The starting design is a 79-residue minibinder against the 23S rRNA-intervening sequence protein.

Target: MKAGGQTMEIRKVSNNFHGTKFFPKRPVRSFRDLEVYQKTSQASSDVMRKITPKITGKYPMTDKMSQCLLTIPNLIAEAHSRRFEDEKAGLKLLDESMAECNKMVVYLEQVRDIYGGEVDRGVCEELIKTYIYSREKIFRLYKSWKRFQEEHERNAGRIREVK

Starting design: SSSSATSARIEFLTFRLKSVLRRYRDAQEAAAASGASDDEEEELEDLRLEIADVMAALYRYTGGDSEFVERVIEEFRAQ

Computed backbone of the complex, before any changes:
């Protein structure tokens, strides 16, 4: 028996359909389990600790940037909380969070380029990458949630017809 | 929320659970046939997260009825 190889064989057996073995009886769910929530929450903390203290009173957009960075994880959490009760609202909130990520990229580029002597340029560049990455991952969620909404709408028509 | 609204939500979530389970099975079979790429592994993880979300919602709307959720999965497997 290949104990080291069993990790790969176990994943391969798991890739064969085994239904209930991959799905816990009491599923644990939370918006905190979303990578996009974790990444954007950490990025918010990093901006507030490493960037805004050095540019407060200098960069005219500091307050709007601070509002933006705090709003992103809130939008993601609310979208997740509402997605099954109001799918349209959930999708709109994800879309808004993507727009806010784009704004953060613009703010951080401005801070890097104008206040590069005051802030760590490398930290700005890593945070910019994080918001770009997060926006891409939010878009993946958006596409997945939208596809299920469209399937639901099609199936709802069939269910009413059969009745 | 009325019992009618709750029943409609359970019906919707049951449909969604079966839909995402089907997609997960299809994605698993495709990955097994071709050897999973990084994109395919990421898609499988996204589908696992979606399954967990839908099961948690269904569990919540049924008042903690884990046997109902298990029956939905078993009905899917019988297809």
């Amino acid at each position: 028996m290949k104990a080291g190889g069993q990790t790969m064989e176990i994943r391969k057996v798991s890739n064969n359909f085994h239904g209930t073995k991959f799905f816990p009886k009491r599923p644990v769910r939370s918006f905190r389990d979303l990578e996009v929530y974790q990444k954007t929450s950490q990025a918010s903390s990093d901006v507030m600790r490493k960037i805004t203290p050095k540019i407060t009173g200098k960069y005219p957009m500091t307050d709007k940037m601070s509002q933006c960075l705090l709003t992103i994880p809130n939008l993601i959490a609310e979208a997740h909380s509402r997605r099954f009760e109001d799918e349209k609202a959930g999708l709109k909130l994800l879309d808004e969070s993507m727009a806010e990520c784009n704004k953060m990229v613009v703010y951080l580029e401005q801070v890097r380029d104008i206040y590069g002597g005051e802030v760590d340029r490398g930290v700005c560049e890593e945070l910019i990458k994080t918001y770009i990455y997060s926006r891409e991952k939010i878009f993946r969620l958006y596409k997945s949630w939208k596809r299920f909404q469209e399937e639901h709408e099609r199936n709802a028509g069939r269910i009413r017809e059969v009745k | 929320s009325s019992s009618s609204a709750t029943s409609a939500r359970i019906e919707f979530l049951t449909f969604r659970l079966k839909s995402v389970l089907r997609r997960y099975r299809d994605a698993q079979e495709a990955a097994a046939a071709s050897g999973a790429s990084d994109d395919e592994e990421e898609e499988l993880e996204d589908l696992r997260l979606e399954i967990a979300d839908v099961m948690a919602a269904l569990y919540r709307y049924t008042g903690g009825d884990s046997e109902f959720v298990e029956r939905v999965i078993e009905e899917f497997r019988a297809q």

The binder's first two helices lie against the target's Phe84 and Phe148, while acidic side chains on helix 2 pair with target Arg83, Lys137 and Arg140. Helices 2 and 3 also reach the target's loop from Phe17 to Arg29. All structures and outcomes here are computational predictions, and none has been measured experimentally. Each design mutates the working design, the best so far, and is compared with it.

Design 1. What does F15A/R16V/Y24R/E74Q do? Binder Phe15 rests on target Glu151, His152 and Asn155, and binder Arg16 lies on target Phe84 and Phe148 while pairing with Glu87. The other two positions lack steady contacts.

Result: It is expected to be a weaker binder, and no reliable pose emerges. Shrinking two interface side chains probably removes too much contact.

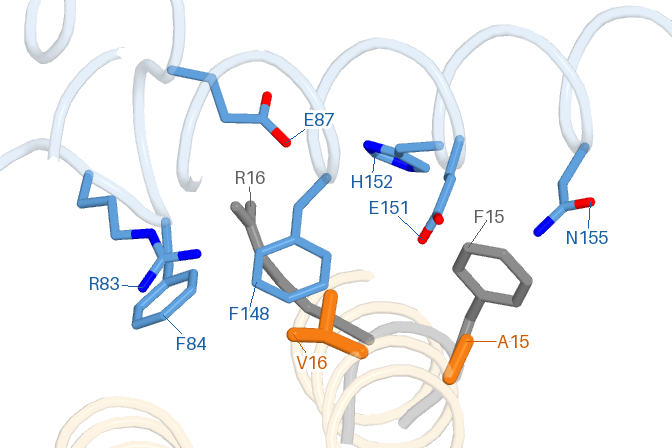
R16V and F15A near target Phe84, Phe148 and His152, with old side chains gray, new ones orange and target residues blue. Each close-up shows one of several predicted models, with close polar atoms joined by dashes; some don't hold up in repeat predictions, and the text doesn't count them.

Design 2. How does R9M/F12W compare with the start? Binder Arg9 contacts target Phe84 and Glu85, hydrogen-bonding to the former's backbone. Binder Phe12 touches target Glu87 and His152.

Result: The pair is predicted to be beneficial and is kept. In a shifted pose, Trp12 spans target Phe148, Glu151, His152, Asn155 and Ile159, while Met9 only grazes the target. The larger ring may account for the gain.

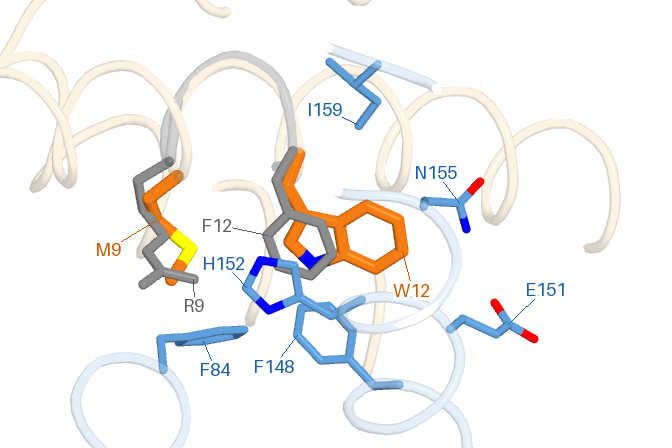
F12W and R9M near target Phe84, Phe148 and His152.

Design 3. What follows from W12Y/R23W/Y59W? Binder Trp12 has the broad contact just described, Arg23 sits near the like-charged target Arg147, and binder Tyr59 has no steady partner.

Result: This is expected to be a much stronger binder and becomes the working design. The pose moves, and Tyr12 hydrogen-bonds to target Glu87 beside Phe84. Trp23 covers target Arg147, Phe148 and Glu151, and Trp59 reaches target Gln6, Glu9 and Ile10. Replacing charge repulsion with aromatic packing plausibly helps, though no mutation is isolated.

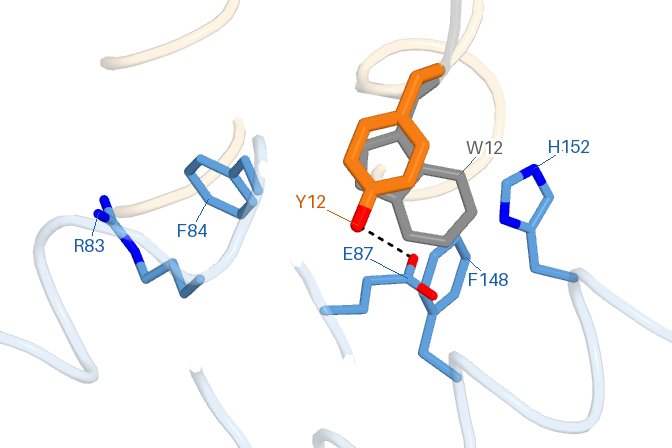
W12Y near target Phe84, Glu87 and His152.

Design 4. What about R16H/K18R/V20A? Binder Arg16 lies against target Phe84 and Phe148, while binder Lys18 and Val20 make no lasting contact.

Result: The set is predicted to be deleterious. His16 retains both partners, Ala20 meets target Phe148, and Arg18 stays free. The pose shifts, however, and binder Tyr12 and Phe15 lose Phe148, which may explain the decline.

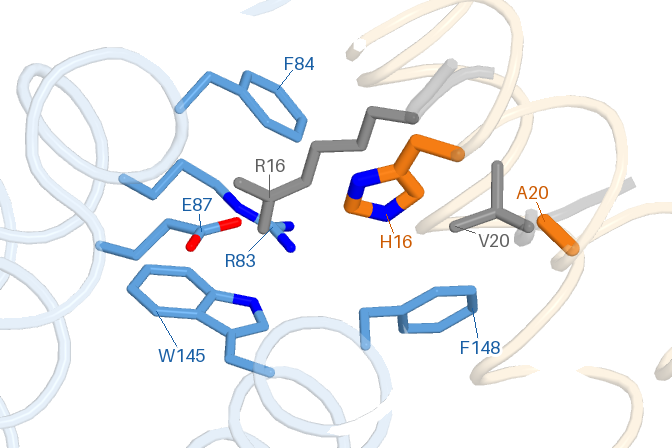
R16H and V20A near target Phe84 and Phe148.

Design 5. How does L13Y/Q28E/M55F/R60K fare? Binder Leu13 touches target Phe84, Gln28 brushes target Phe17, Met55 meets target Val13 and Ser14, and Arg60 sits near target Arg83.

Result: A much weaker binder is expected, with no dependable pose. The bulkier rings at 13 and 55 may not fit.

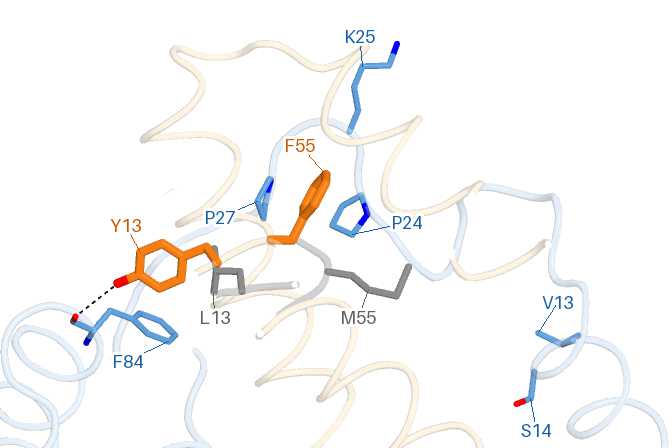
M55F and L13Y near target Val13, Ser14 and Phe84.

Design 6. What does R16H/V20A/D46L/R60E do? Binder Arg16 touches target Phe84 and Phe148, and Val20 is free. Binder Asp46 pairs with target Arg140, and binder Arg60 is close to target Arg83.

Result: Predicted to be beneficial, this becomes the working design. His16 adds a hydrogen bond to target His152, and Ala20 meets target Phe148. Leu46 and Glu60 make only light contact, but binder Asp39 and Glu43 now pair with target Arg140 and Arg147. Design 4 shares R16H/V20A, so the difference lies in adding D46L/R60E or omitting K18R. Removing a positive charge near target arginines is a plausible reason.

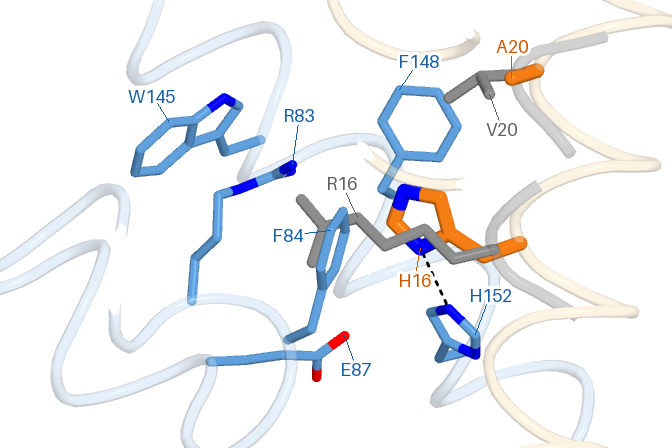
R16H and V20A near target Phe84, Phe148 and His152.

Design 7. What is the effect of H16F/E60D/E74Q? Binder His16 bonds to target His152, Glu60 grazes target Pro27 and Arg29, and Glu74 has no partner.

Result: The model expects a weaker binder. Phe16 still reaches target Phe84 and Phe148, but its ring cannot make the hydrogen bond, a likely cost. Asp60 and Gln74 hold no contact.

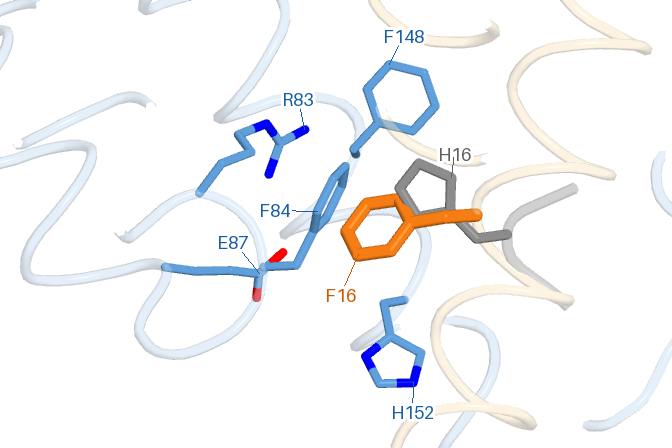
H16F near target Phe84, Phe148 and His152.

Design 8. How does M9F/Y12S/D53P/A57Q compare? All four binder residues touch target Phe84. Tyr12 also hydrogen-bonds to target Glu87, and Asp53 to target His80.

Result: These mutations are predicted to be deleterious. Phe9, Pro53 and Gln57 stay on Phe84, but Ser12 only skims target His152, and both hydrogen bonds vanish. Proline may also distort helix 2.

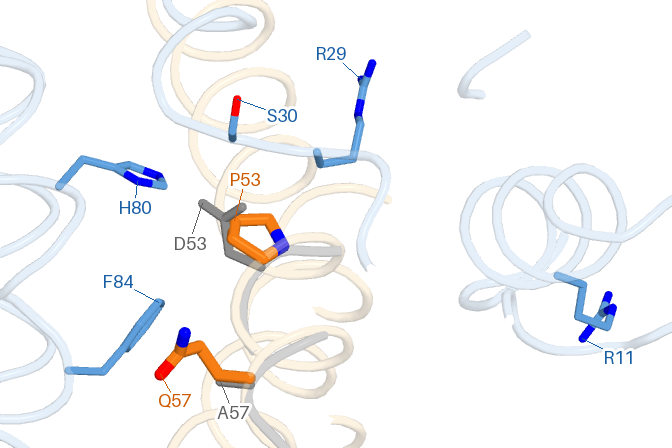
D53P and A57Q near target Arg29, His80 and Phe84.

Design 9. What happens with E50Y/D53N/R77V? Binder Glu50 pairs with target Arg83, Asp53 bonds to target His80, and Arg77 brushes target His18.

Result: It is expected to be a far weaker binder. Tyr50 lies against target Arg83, Phe84 and Phe148 without a salt bridge, Asn53 loses His80, and Val77 grazes target Ser14. Binder His16 also loses its bond to target His152. This positively charged patch seems to prefer acidic partners.

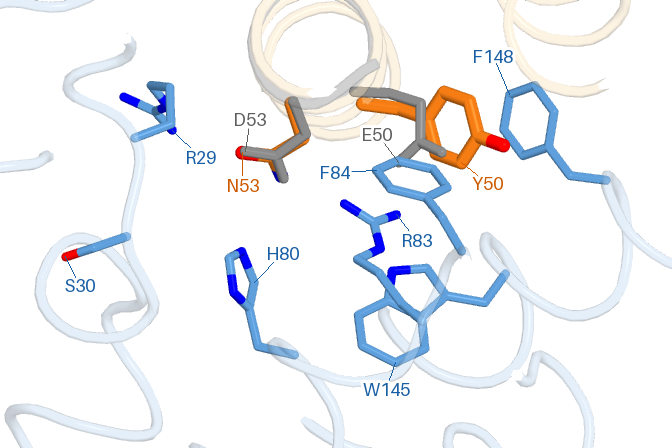
D53N and E50Y near target His80, Arg83 and Phe84.

Design 10. What does Y12F/L46R/I73F change? Binder Tyr12 bonds to target Glu87. Leu46 lightly touches target Arg140, Leu141 and Ser144, and Ile73 target Phe17.

Result: The set is predicted to be neutral and is not kept. Phe12 preserves the packing without the hydrogen bond, Arg46 meets target Leu141, and Phe73 meets target Phe23. Either the hydroxyl matters little or the new contacts offset its loss.

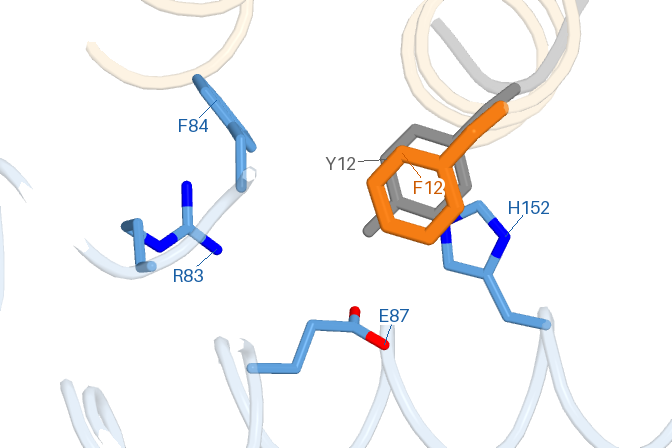
Y12F near target Phe84, Glu87 and His152.

Design 11. What about Y24H/W59Y/E60Q? Binder Tyr24 is free, Trp59 now rests on target Phe23, Arg26 and Pro27, and Glu60 skims target Pro27 and Arg29.

Result: Binding is expected to be about the same, so the working design stands. Tyr59 keeps a faint contact with Pro27, Gln60 has none, and His24 finds target Phe17. Contacts along this loop may be interchangeable.

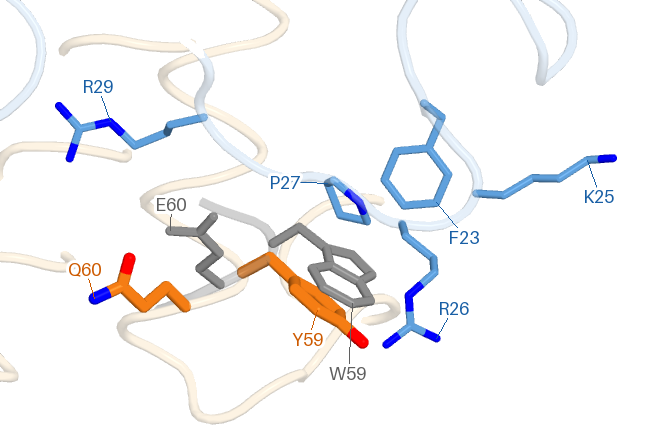
W59Y and E60Q near target Phe23, Arg26 and Pro27.

Design 12. How does E43D/E70S/E74K fare? Binder Glu43 pairs with target Arg147, Glu70 grazes target Thr20, and Glu74 is free.

Result: The prediction is neutral, and nothing is carried forward. Asp43 switches to target Arg140, Ser70 brushes target Glu9, and Lys74 stays free. One salt bridge apparently substitutes for another.

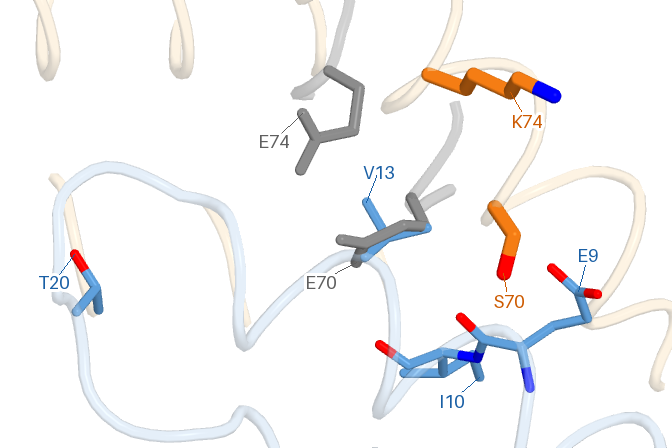
E70S and E74K near target Glu9 and Thr20.

Design 13. What follows from H16L/A56E/E70T? Binder His16 bonds to target His152, Ala56 nestles against target Pro27 and Arg29, and Glu70 skims target Thr20.

Result: A weaker binder is expected. Leu16 keeps target Phe84 and Phe148 but loses His152, as Phe16 did, again suggesting that the hydrogen bond counts. Glu56 hardly reaches the loop, and Thr70 has no partner.

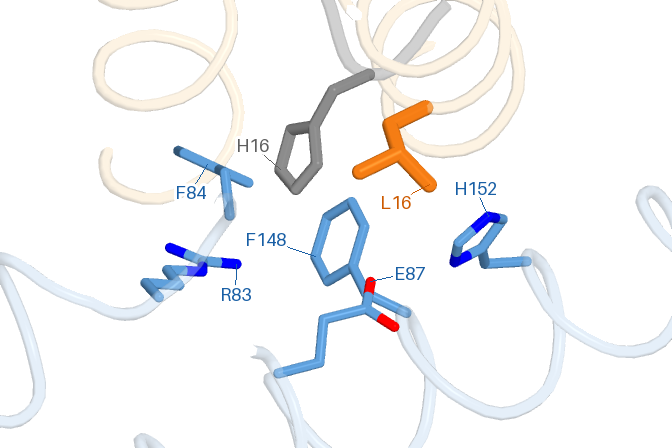
H16L near target Phe84, Phe148 and His152.

Design 14. What does R48H/M55I/E70P/I73D do? Binder Met55 touches target Phe23, Glu70 and Ile73 graze target Thr20 and Phe17, and Arg48 is free.

Result: The mutations are predicted to be neutral and are set aside. Ile55 moves to target Pro27, and the others make no steady contact. Positions 70 and 73 on binder helix 3 probably contribute little.

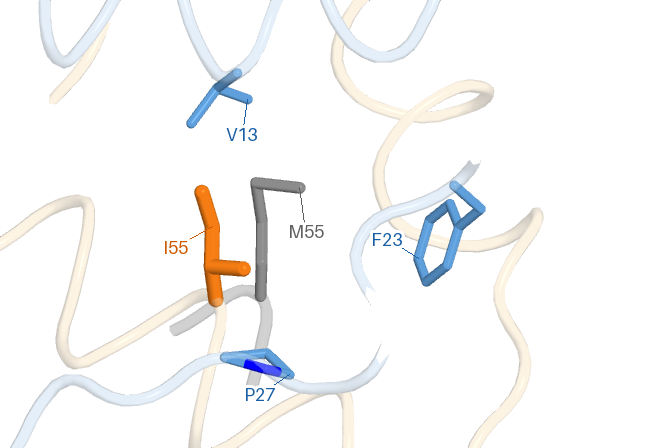
M55I near target Phe23 and Pro27.

Design 15. How does M9L/R48N compare? Binder Met9 lies on target Phe84 and Glu85, while binder Arg48 has no steady partner.

Result: It is expected to be a much weaker binder. Leu9 keeps only Glu85, and Asn48 stays free. The pose shifts, breaking the bonds from binder His16 and Asp39 to target His152 and Arg140. Branched leucine may lack methionine's reach, though an indirect effect of R48N remains possible.

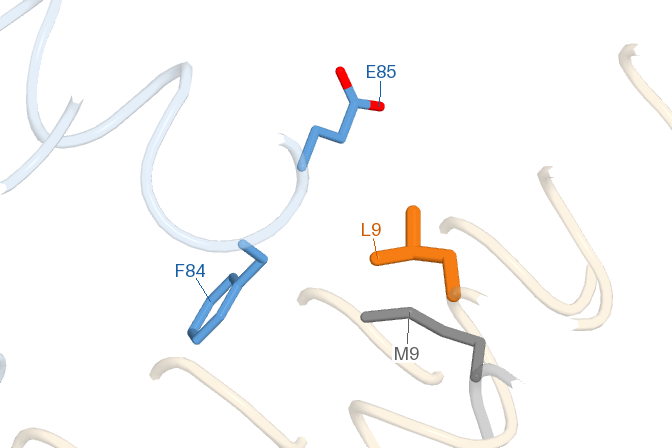
M9L near target Phe84 and Glu85.

Design 6 is the best overall. It carries R9M/F12Y/R16H/V20A/R23W/D46L/Y59W/R60E and is expected to be a much stronger binder than the start, with a confidently modelled interface.

Final design: SSSSATSAMIEYLTFHLKSALRWYRDAQEAAAASGASDDEEEELELLRLEIADVMAALWEYTGGDSEFVERVIEEFRAQ

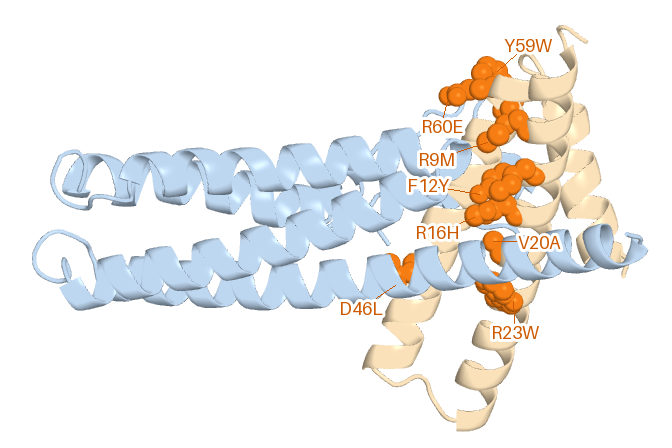
The final complex, with the target pale blue, the binder pale orange and mutated side chains as orange spheres.

The predictions favor a binder that surrounds target Phe84 and Phe148. On binder helix 1, that means flexible methionine at 9, aromatic rings at 12, 15 and 23, leucine at 13, and histidine at 16 bonding to target His152. On helix 2, they favor Glu50 and Asp53 facing target Arg83 and His80, acids at 39, 42 and 43 facing target Lys137, Arg140 and Arg147, and small residues at 56 and 57. Binder position 59 and helix 3 appear more tolerant.

The models disfavor shrinking the rings at 12 and 15, purely hydrophobic residues at 16, removing the acids at 50 and 53, and positive charge at 23 or 60 beside target arginines. Every design combines mutations, so these preferences for single positions remain inferences.